# Designing a minibinder against oligoribonuclease

The target is oligoribonuclease from Marinobacter nauticus, possibly a single domain of it: MSNGDRLIWIDLEMTGLDPEQERIIEMASIITDSQLNIVAEGPVIAIHQPDSLLEQMDEWCTRTHGASGLTQRVKESTISEAEAEQQTLEFLGKHLEPGQSPLCGNSIGQDRRFLVKYMPKLEAFFHYRNLDVSTVKELARRWRPDVLEGVKKQGSHLALDDIRDSINELRHYRDHFFKL

The starting design is a 63-residue minibinder: QEEDYYDLFRDFYNEIAEDVYLGRGISREKFLRMYREAKARGLEDEFLRFFRDLYEKYFKDRQ

Co-folded model of the target and the binder:
Amino acid sequence: MSNGDRLIWIDLEMTGLDPEQERIIEMASIITDSQLNIVAEGPVIAIHQPDSLLEQMDEWCTRTHGASGLTQRVKESTISEAEAEQQTLEFLGKHLEPGQSPLCGNSIGQDRRFLVKYMPKLEAFFHYRNLDVSTVKELARRWRPDVLEGVKKQGSHLALDDIRDSINELRHYRDHFFKL
Amino acid sequence: QEEDYYDLFRDFYNEIAEDVYLGRGISREKFLRMYREAKARGLEDEFLRFFRDLYEKYFKDRQ
């Protein structure tokens, strides 16, 4: 309906668990309306980090970012965290005002911790609340496991597809879990 | 195949990230629960490949 009800969906990839020691290596964003229709797809940005940091990644990050091709895109990228922040803010500002959308995603609290440390201007653009699809997943697992079993994911591990999977998961819960 | 363990192990990874953020280590009981969940799906070798070193790194904070 109005631009004030639009939702910002974020996916970050990181070099590891601890925001004090690890860095952001990819960011993607999508904007939906309040009915979860896609309004715009934002830039998919691989963020350069030094080889020494990439070589120190744990086995999970090494395997998954290697398999997706992200590690190579990070090595080839010339874009810093601050430049990725600015490009994403420019995109978001075309569609929303600061503070209008919660931070939306799947298990998004970890992403927000990295934004606080490394992209504080972008973090400040969101409302303080999260819209975390994993919260609804926890309810579905307990109250309607049949609905949870019906969630379908592309599983391509491409950044925009991962965001689309989260949006589709929430849409699935809207259509099959909630009484609306 | 890879889809079967990716979501499960991502959930484990995020759970570990929460413990690290909160300044606590990975308890032996939590690691064994994760291992049993993986083993029930035939994924114990993949689980140990990804998570044994993380457990060893962060276990010492369980004091």
């Amino acid at each position: 309906m109005s631009n004030g009800d639009r939702l910002i969906w974020i996916d970050l990839e990181m070099t590891g668990l601890d925001p004090e020691q690890e860095r952001i290596i990819e960011m993607a964003s999508i904007i939906t309306d309040s009915q979860l229709n896609i309004v715009a797809e934002g830039p998919v940005i691989a963020i350069h980090q030094p080889d020494s940091l990439l070589e120190q990644m744990d086995e999970w990050c090494t395997r998954t970012h290697g398999a997706s091709g992200l590690t190579q895109r990070v090595k080839e990228s010339t874009i810093s965290e601050a430049e990725a922040e600015q490009q994403t803010l420019e995109f978001l500002g075309k569609h929303l005002e600061p503070g209008q959308s919660p931070l939306c995603g799947n298990s998004i609290g970890q992403d927000r911790r990295f934004l606080v440390k490394y992209m504080p201007k972008l973090e400040a653009f969101f409302h303080y609340r999260n819209l975390d699809v994993s919260t609804v997943k926890e309810l579905a697992r307990r109250w309607r496991p049949d609905v949870l079993e019906g969630v379908k994911k592309q599983g391509s591990h491409l950044a925009l597809d991962d965001i689309r999977d989260s949006i589709n998961e929430l849409r699935h819960y809207r259509d099959h879990f909630f009484k609306l | 195949q890879e889809e079967d363990y990716y979501d499960l192990f991502r959930d484990f990874y995020n759970e570990i990230a929460e413990d690290v953020y909160l300044g606590r280590g990975i308890s032996r009981e939590k690691f064994l629960r994760m291992y049993r969940e993986a083993k029930a799906r035939g994924l114990e070798d993949e689980f140990l490949r990804f998570f044994r070193d993380l457990y060893e790194k962060y276990f010492k904070d369980r004091q």

The site centres on target L17 and W60. Around them lie acidic D18, E22, D58 and E59, basic R63, R113, K137 and K153, and a loop bearing H157. The binder presents helices 1 and 3 to this surface. All structures and effects on binding here are computed, not measured at the bench.

Each mutant is compared with the parent sequence, meaning the best design so far. Substitutions are always in the binder.

## The surface around target W60 and L17

The first mutant combines Y6→H, R49→P and F50→H, and predicted affinity decreases sharply. In the parent, Y6 lies against target W60, T64 and H157, F50 rests on target E59, W60 and R63, and R49 forms a salt bridge with target E59. H6 lets go of T64, H50 keeps only E59, and P49 has no lasting contact. Histidine offers less nonpolar surface than the rings it replaces, and proline disrupts helical hydrogen bonding, so any of these substitutions could be responsible.

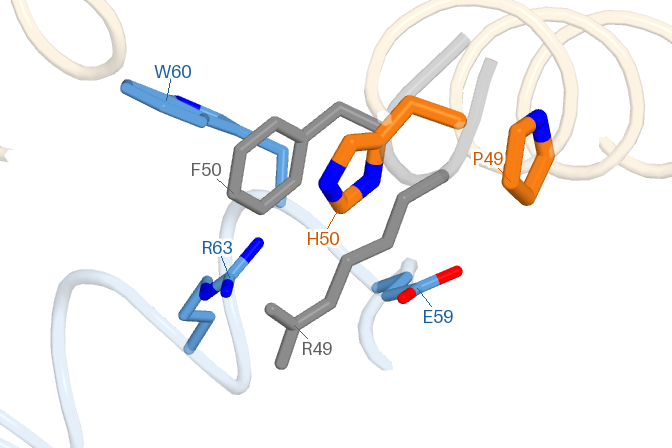
F50→H and R49→P beside target E59, W60 and R63, with old side chains gray, new ones orange and target residues blue. Only one of the repeated predictions is pictured each time, with dashes for its possible hydrogen bonds; a bond that most other predictions lack is treated as absent in the text.

With Y6→D, Y13→R and I26→L, predicted affinity is essentially unchanged. Y13 sits against target G16, L17, D58, W60 and C61, hydrogen bonding to D58 and the L17 backbone. R13 still reaches L17 and W60 and forms a salt bridge with D58. D6 keeps target H157 and pairs with target R63, while loop position 26 stays off the interface. The new charge pairs may offset the lost ring contacts. The parent is kept.

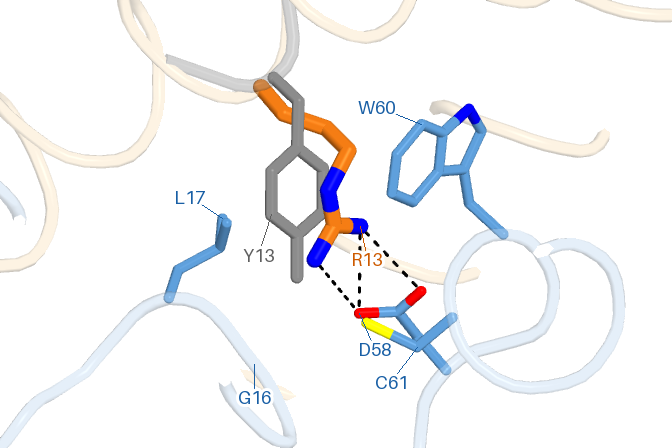
Y13→R among target G16, L17, D58, W60 and C61.

Predicted affinity decreases steeply for Y6→S, Y13→L and R49→D. No reliable bound arrangement emerges, so explanations rest on the parent's structure. Serine is much smaller than the ring at position 6, leucine cannot hydrogen bond to target D58 through its side chain, and D49 would bring negative charge toward target E59.

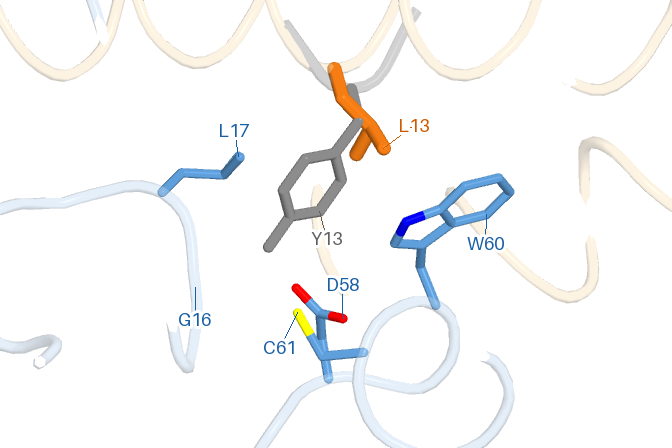
Y13→L with target G16, L17, D58, W60 and C61.

Combining Y6→L, A17→G and Y58→V also brings a large decrease in predicted affinity. The binder shifts, and L6 only grazes target W60 and H157. Binder A17 and Y58 both rest on target L17 in the parent, but glycine hardly reaches it and valine loses touch. Smaller side chains probably leave these nonpolar surfaces poorly covered, and glycine may also loosen helix 1.

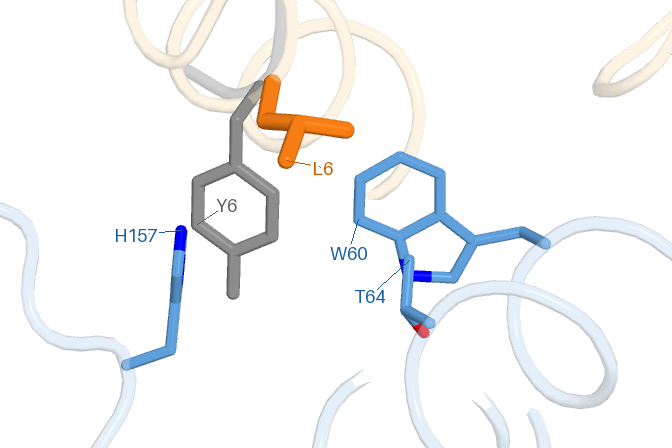
Y6→L near target W60, T64 and H157.

The next mutant carries E3→Q, Y13→R and D61→R, and predicted affinity increases. Where E3 has no stable partner, Q3 hydrogen bonds to target H157 and the backbone of target G155. R13 again lies on target L17 and W60 and pairs with target D58, while binder position 61 makes no persistent contact before or after. Binder Y5 and R10 also settle against W60. Arginine plausibly suits position 13 because its long stem covers nonpolar surface while its tip meets an acid, but this mutant cannot apportion the credit. It becomes the parent sequence.

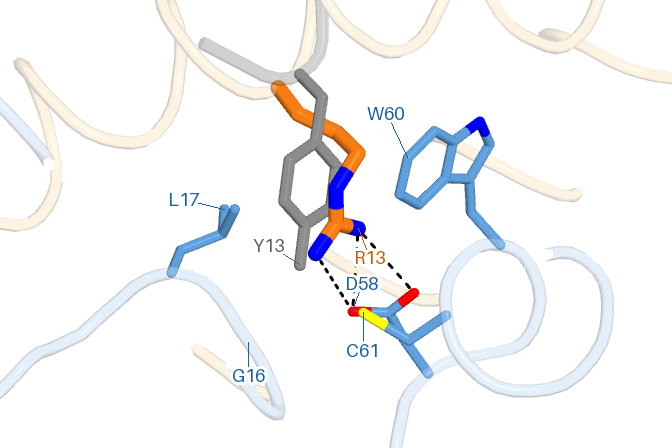
Y13→R in relation to target G16, L17, D58, W60 and C61.

For Y5→D, F9→Y and Y58→Q, predicted affinity decreases greatly, and the binder cannot be placed with confidence. In the parent, Y5 touches target W60 and R63, and F9 lies on W60. Binder Y58 now spreads across target L17, D18 and Q21, hydrogen bonding to the L17 backbone and target E22. Glutamine would struggle to replace both that ring and its hydroxyl, and a new hydroxyl at position 9 might fit poorly. The individual effects are unresolved here.

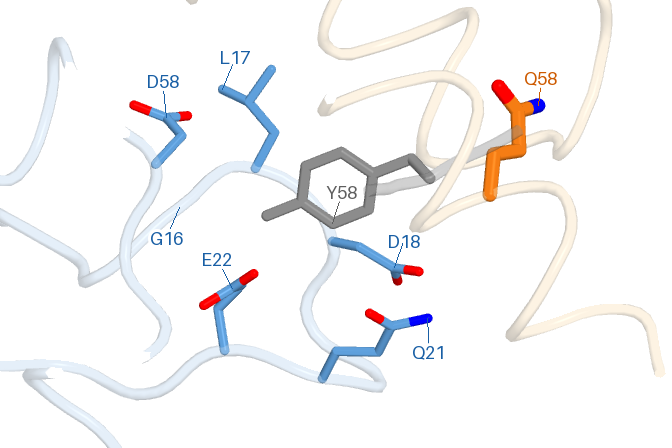
Y58→Q with target G16, L17, D18, Q21, E22 and D58.

## Helix 1 beside target H157

On its own, Y6→E causes a large decrease in predicted affinity. The parent's tyrosine contacts target T64 and H157, whereas glutamate keeps only H157. The binder moves, and binder Y5, I16 and E18 lose their contacts with target W60, L17 and R113, respectively. The ring may therefore help position the whole helix. The earlier D6 mutant holds its ground, but it has other substitutions and a salt bridge to target R63 that E6 does not make.

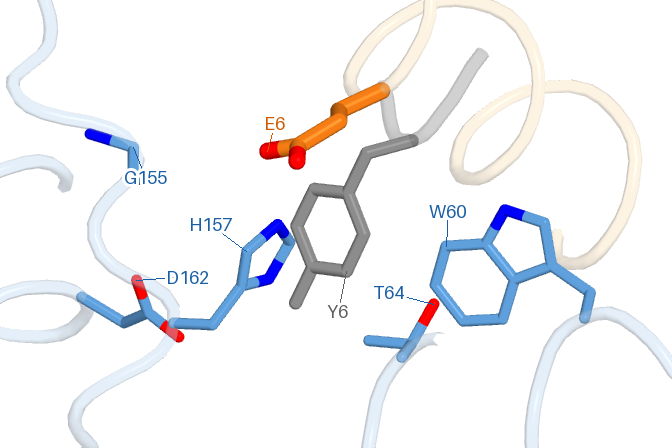
Y6→E among target W60, T64, G155, H157 and D162.

The opposite charge, Y6→R, likewise decreases predicted affinity severely. No dependable complex is obtained, so arginine's contacts are unknown. A long, flexible side chain may be a poor replacement for a flat ring against target T64 and H157, and nearby target R63 could repel it.

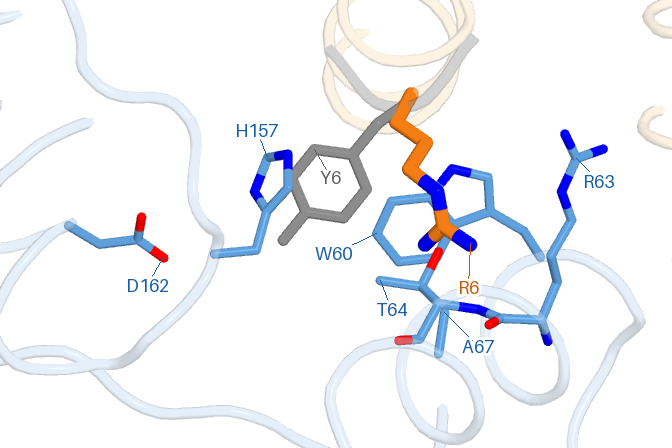
Y6→R, overlaid on the parent's pose, with target W60, R63, T64, A67, H157 and D162.

## The polar edges of the site

Together, E18→A, Y21→F and R49→E decrease predicted affinity by a wide margin, leaving the binding position uncertain. In the parent, binder E18 pairs with target R113, binder Y21 leans on that same arginine, and R49 pairs with target E59. The mutant removes the acid at 18 and the hydroxyl at 21, and reverses the charge at 49. Poorer charge matching is a reasonable suspect, though no single substitution can be blamed.

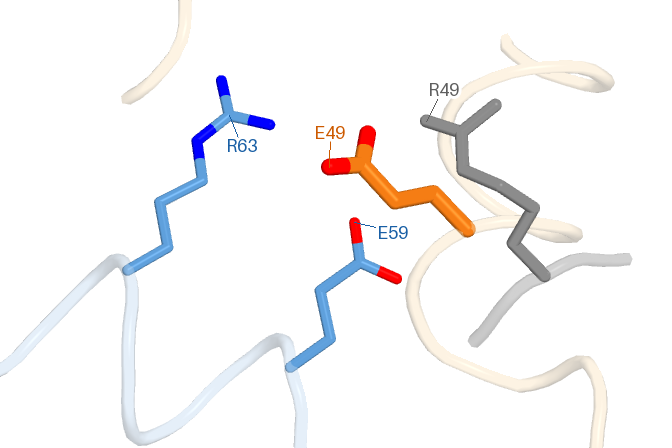
R49→E, superimposed on the parent's pose, near target E59 and R63.

Reverting position 3 with Q3→E leaves predicted affinity about level. The hydrogen bonds to target G155 and H157 disappear, and glutamate finds no regular partner. Bonds near a helix end may be worth little, since water can satisfy the same groups. The earlier gain thus seems to owe more to Y13→R, D61→R or both. The parent keeps Q3.

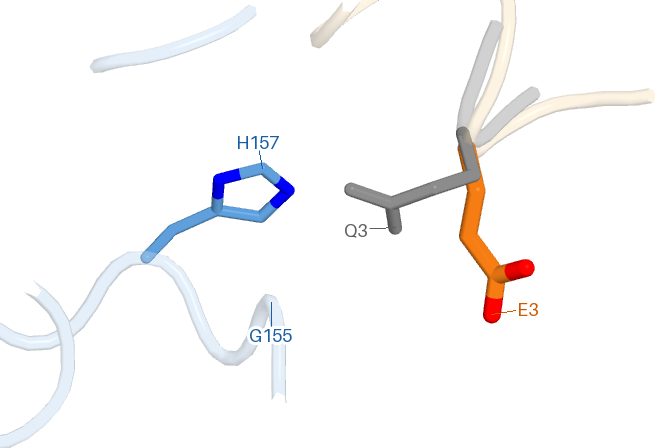
Q3→E next to target G155 and H157.

## The binder residues facing target W60

When Y5→D is made alone, predicted affinity increases. Tyrosine's contacts with target W60 and R63 vanish, and aspartate makes no lasting ones. Binder D7 regains a salt bridge with target K153 that it has in the starting design, while binder Y6, R10 and R49 lose their contacts with target T64, W60 and E59, respectively. These changes do not clearly explain the gain, although an acid near the start of a helix often stabilizes it. This mutant becomes the parent sequence. Its result suggests that the earlier decrease with Y5→D involves F9→Y, Y58→Q or the combination.

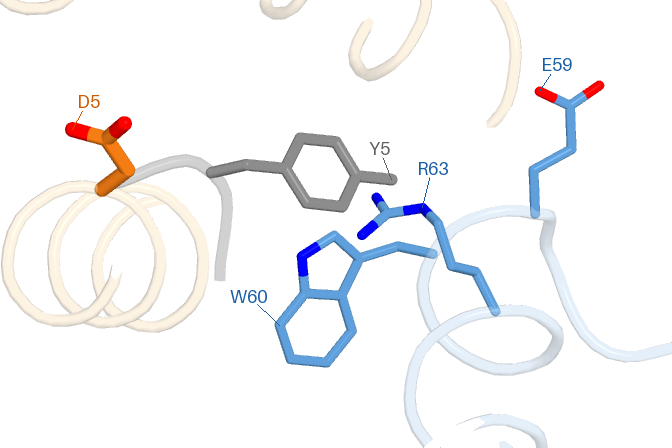
Y5→D beside target E59, W60 and R63.

Predicted affinity decreases with F50→L. Leucine still touches target W60 and adds target E59, so the contact is not simply lost. Elsewhere, binder D53 gives up its hydrogen bond to the E59 backbone, and binder R49 comes close to the similarly charged target R63. A flat phenyl ring probably fits the tryptophan better than a branched side chain does. F50 stays.

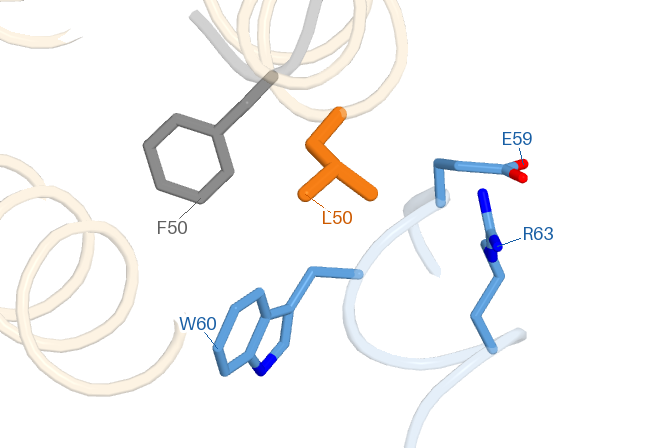
F50→L with target E59, W60 and R63.

R10→M makes no appreciable difference to predicted affinity. Arginine only brushes target W60, whereas methionine sits against it. The extra packing may add little because binder Y6, F9, R13 and F50 already surround that tryptophan. R10 is retained.

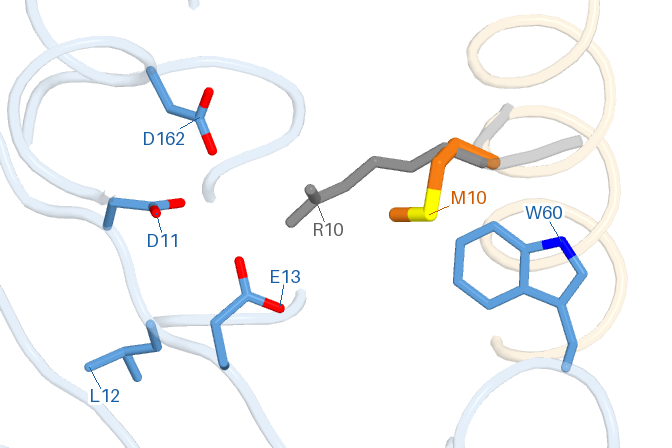
R10→M among target D11, L12, E13, W60 and D162.

## Helix 3 away from the target

With E44→P, predicted affinity decreases drastically and no trustworthy pose is found. E44 has no sustained contact with the target, so the cause is probably structural. Proline lacks the backbone NH needed for helical hydrogen bonding and may distort helix 3, which carries binder F50, L54 and Y58.

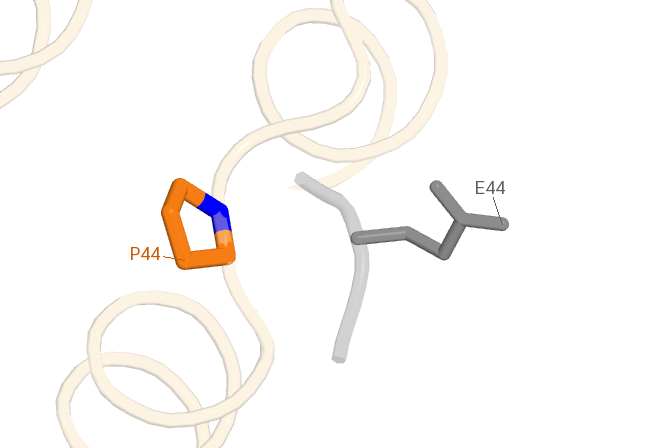
E44→P, placed on the parent's pose, with no target residue near enough to show.

## Helix 1 beside target L17 and D18

The substitution V20→I leaves predicted affinity much as it is. Valine rests on target D18, and isoleucine keeps that contact while also reaching target L17. There appears to be room for the extra carbon but little reward for it, so valine stays.

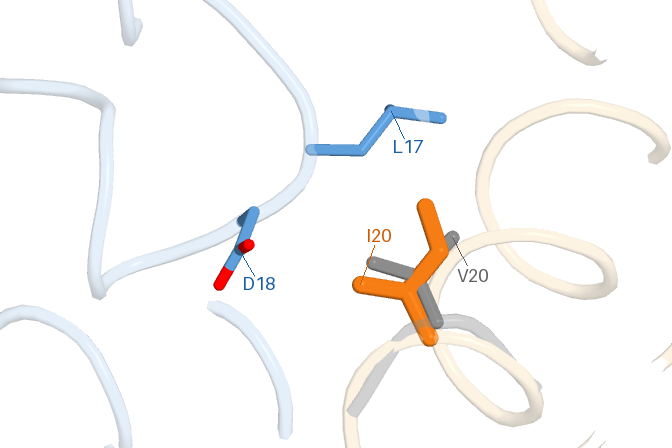
V20→I beside target L17 and D18.

For V20→A, predicted affinity decreases. Alanine no longer holds the contact with target D18. Taken with the isoleucine result, this suggests that position 20 needs enough bulk to reach the target loop and that valine suffices. The substitution is not kept.

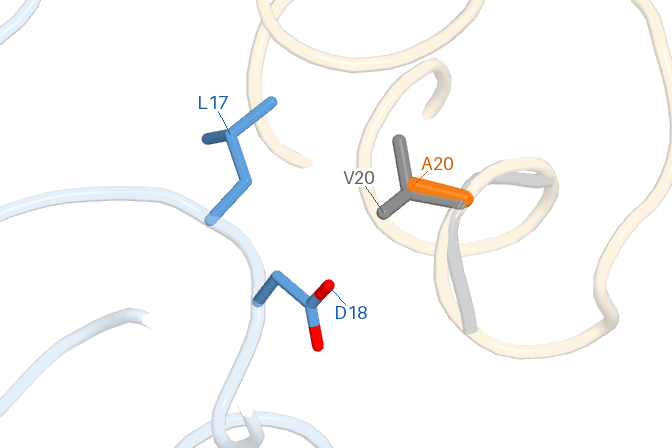
V20→A beside target L17 and D18.

## What this target wants from a binder

The best design overall carries E3→Q, Y5→D, Y13→R and D61→R. Its interface is modelled with confidence, and its predicted affinity is far above that of the starting design.

Final sequence: QEQDDYDLFRDFRNEIAEDVYLGRGISREKFLRMYREAKARGLEDEFLRFFRDLYEKYFKRRQ

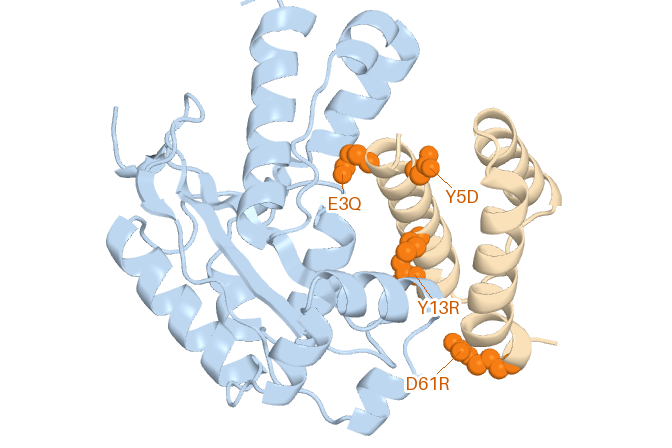
The final complex, with the target pale blue, the binder pale orange and side chains that differ from the start as orange spheres.

The predictions favor covering target W60 and L17 with well-fitted side chains. Around W60, that means aromatic rings at binder positions 6, 9 and 50, with direct evidence from single substitutions for Y6 and F50. Around target L17 and D18, the modelled interface uses binder I16, A17, L54 and Y58, with valine or isoleucine at 20. Y58 combines packing with hydrogen bonds, though it is never varied alone.

Between the two patches, binder R13 touches both and pairs with target D58, although its benefit is not separated from that of R61. At the edges, binder D7, E18 and K57 meet opposite charges on target K153, R113 and E22. Aspartate is favored over tyrosine at binder position 5, while positions 3 and 10 tolerate the alternatives tried.

The predictions argue against proline within helix 3, glutamate or arginine at position 6, leucine at 50 and alanine at 20. Mutants with an acid at 49 also fare badly, though always alongside other substitutions. Extra contacts alone are not enough: the predictions favor keeping the fit around target W60 and L17, on helices that hold their shape.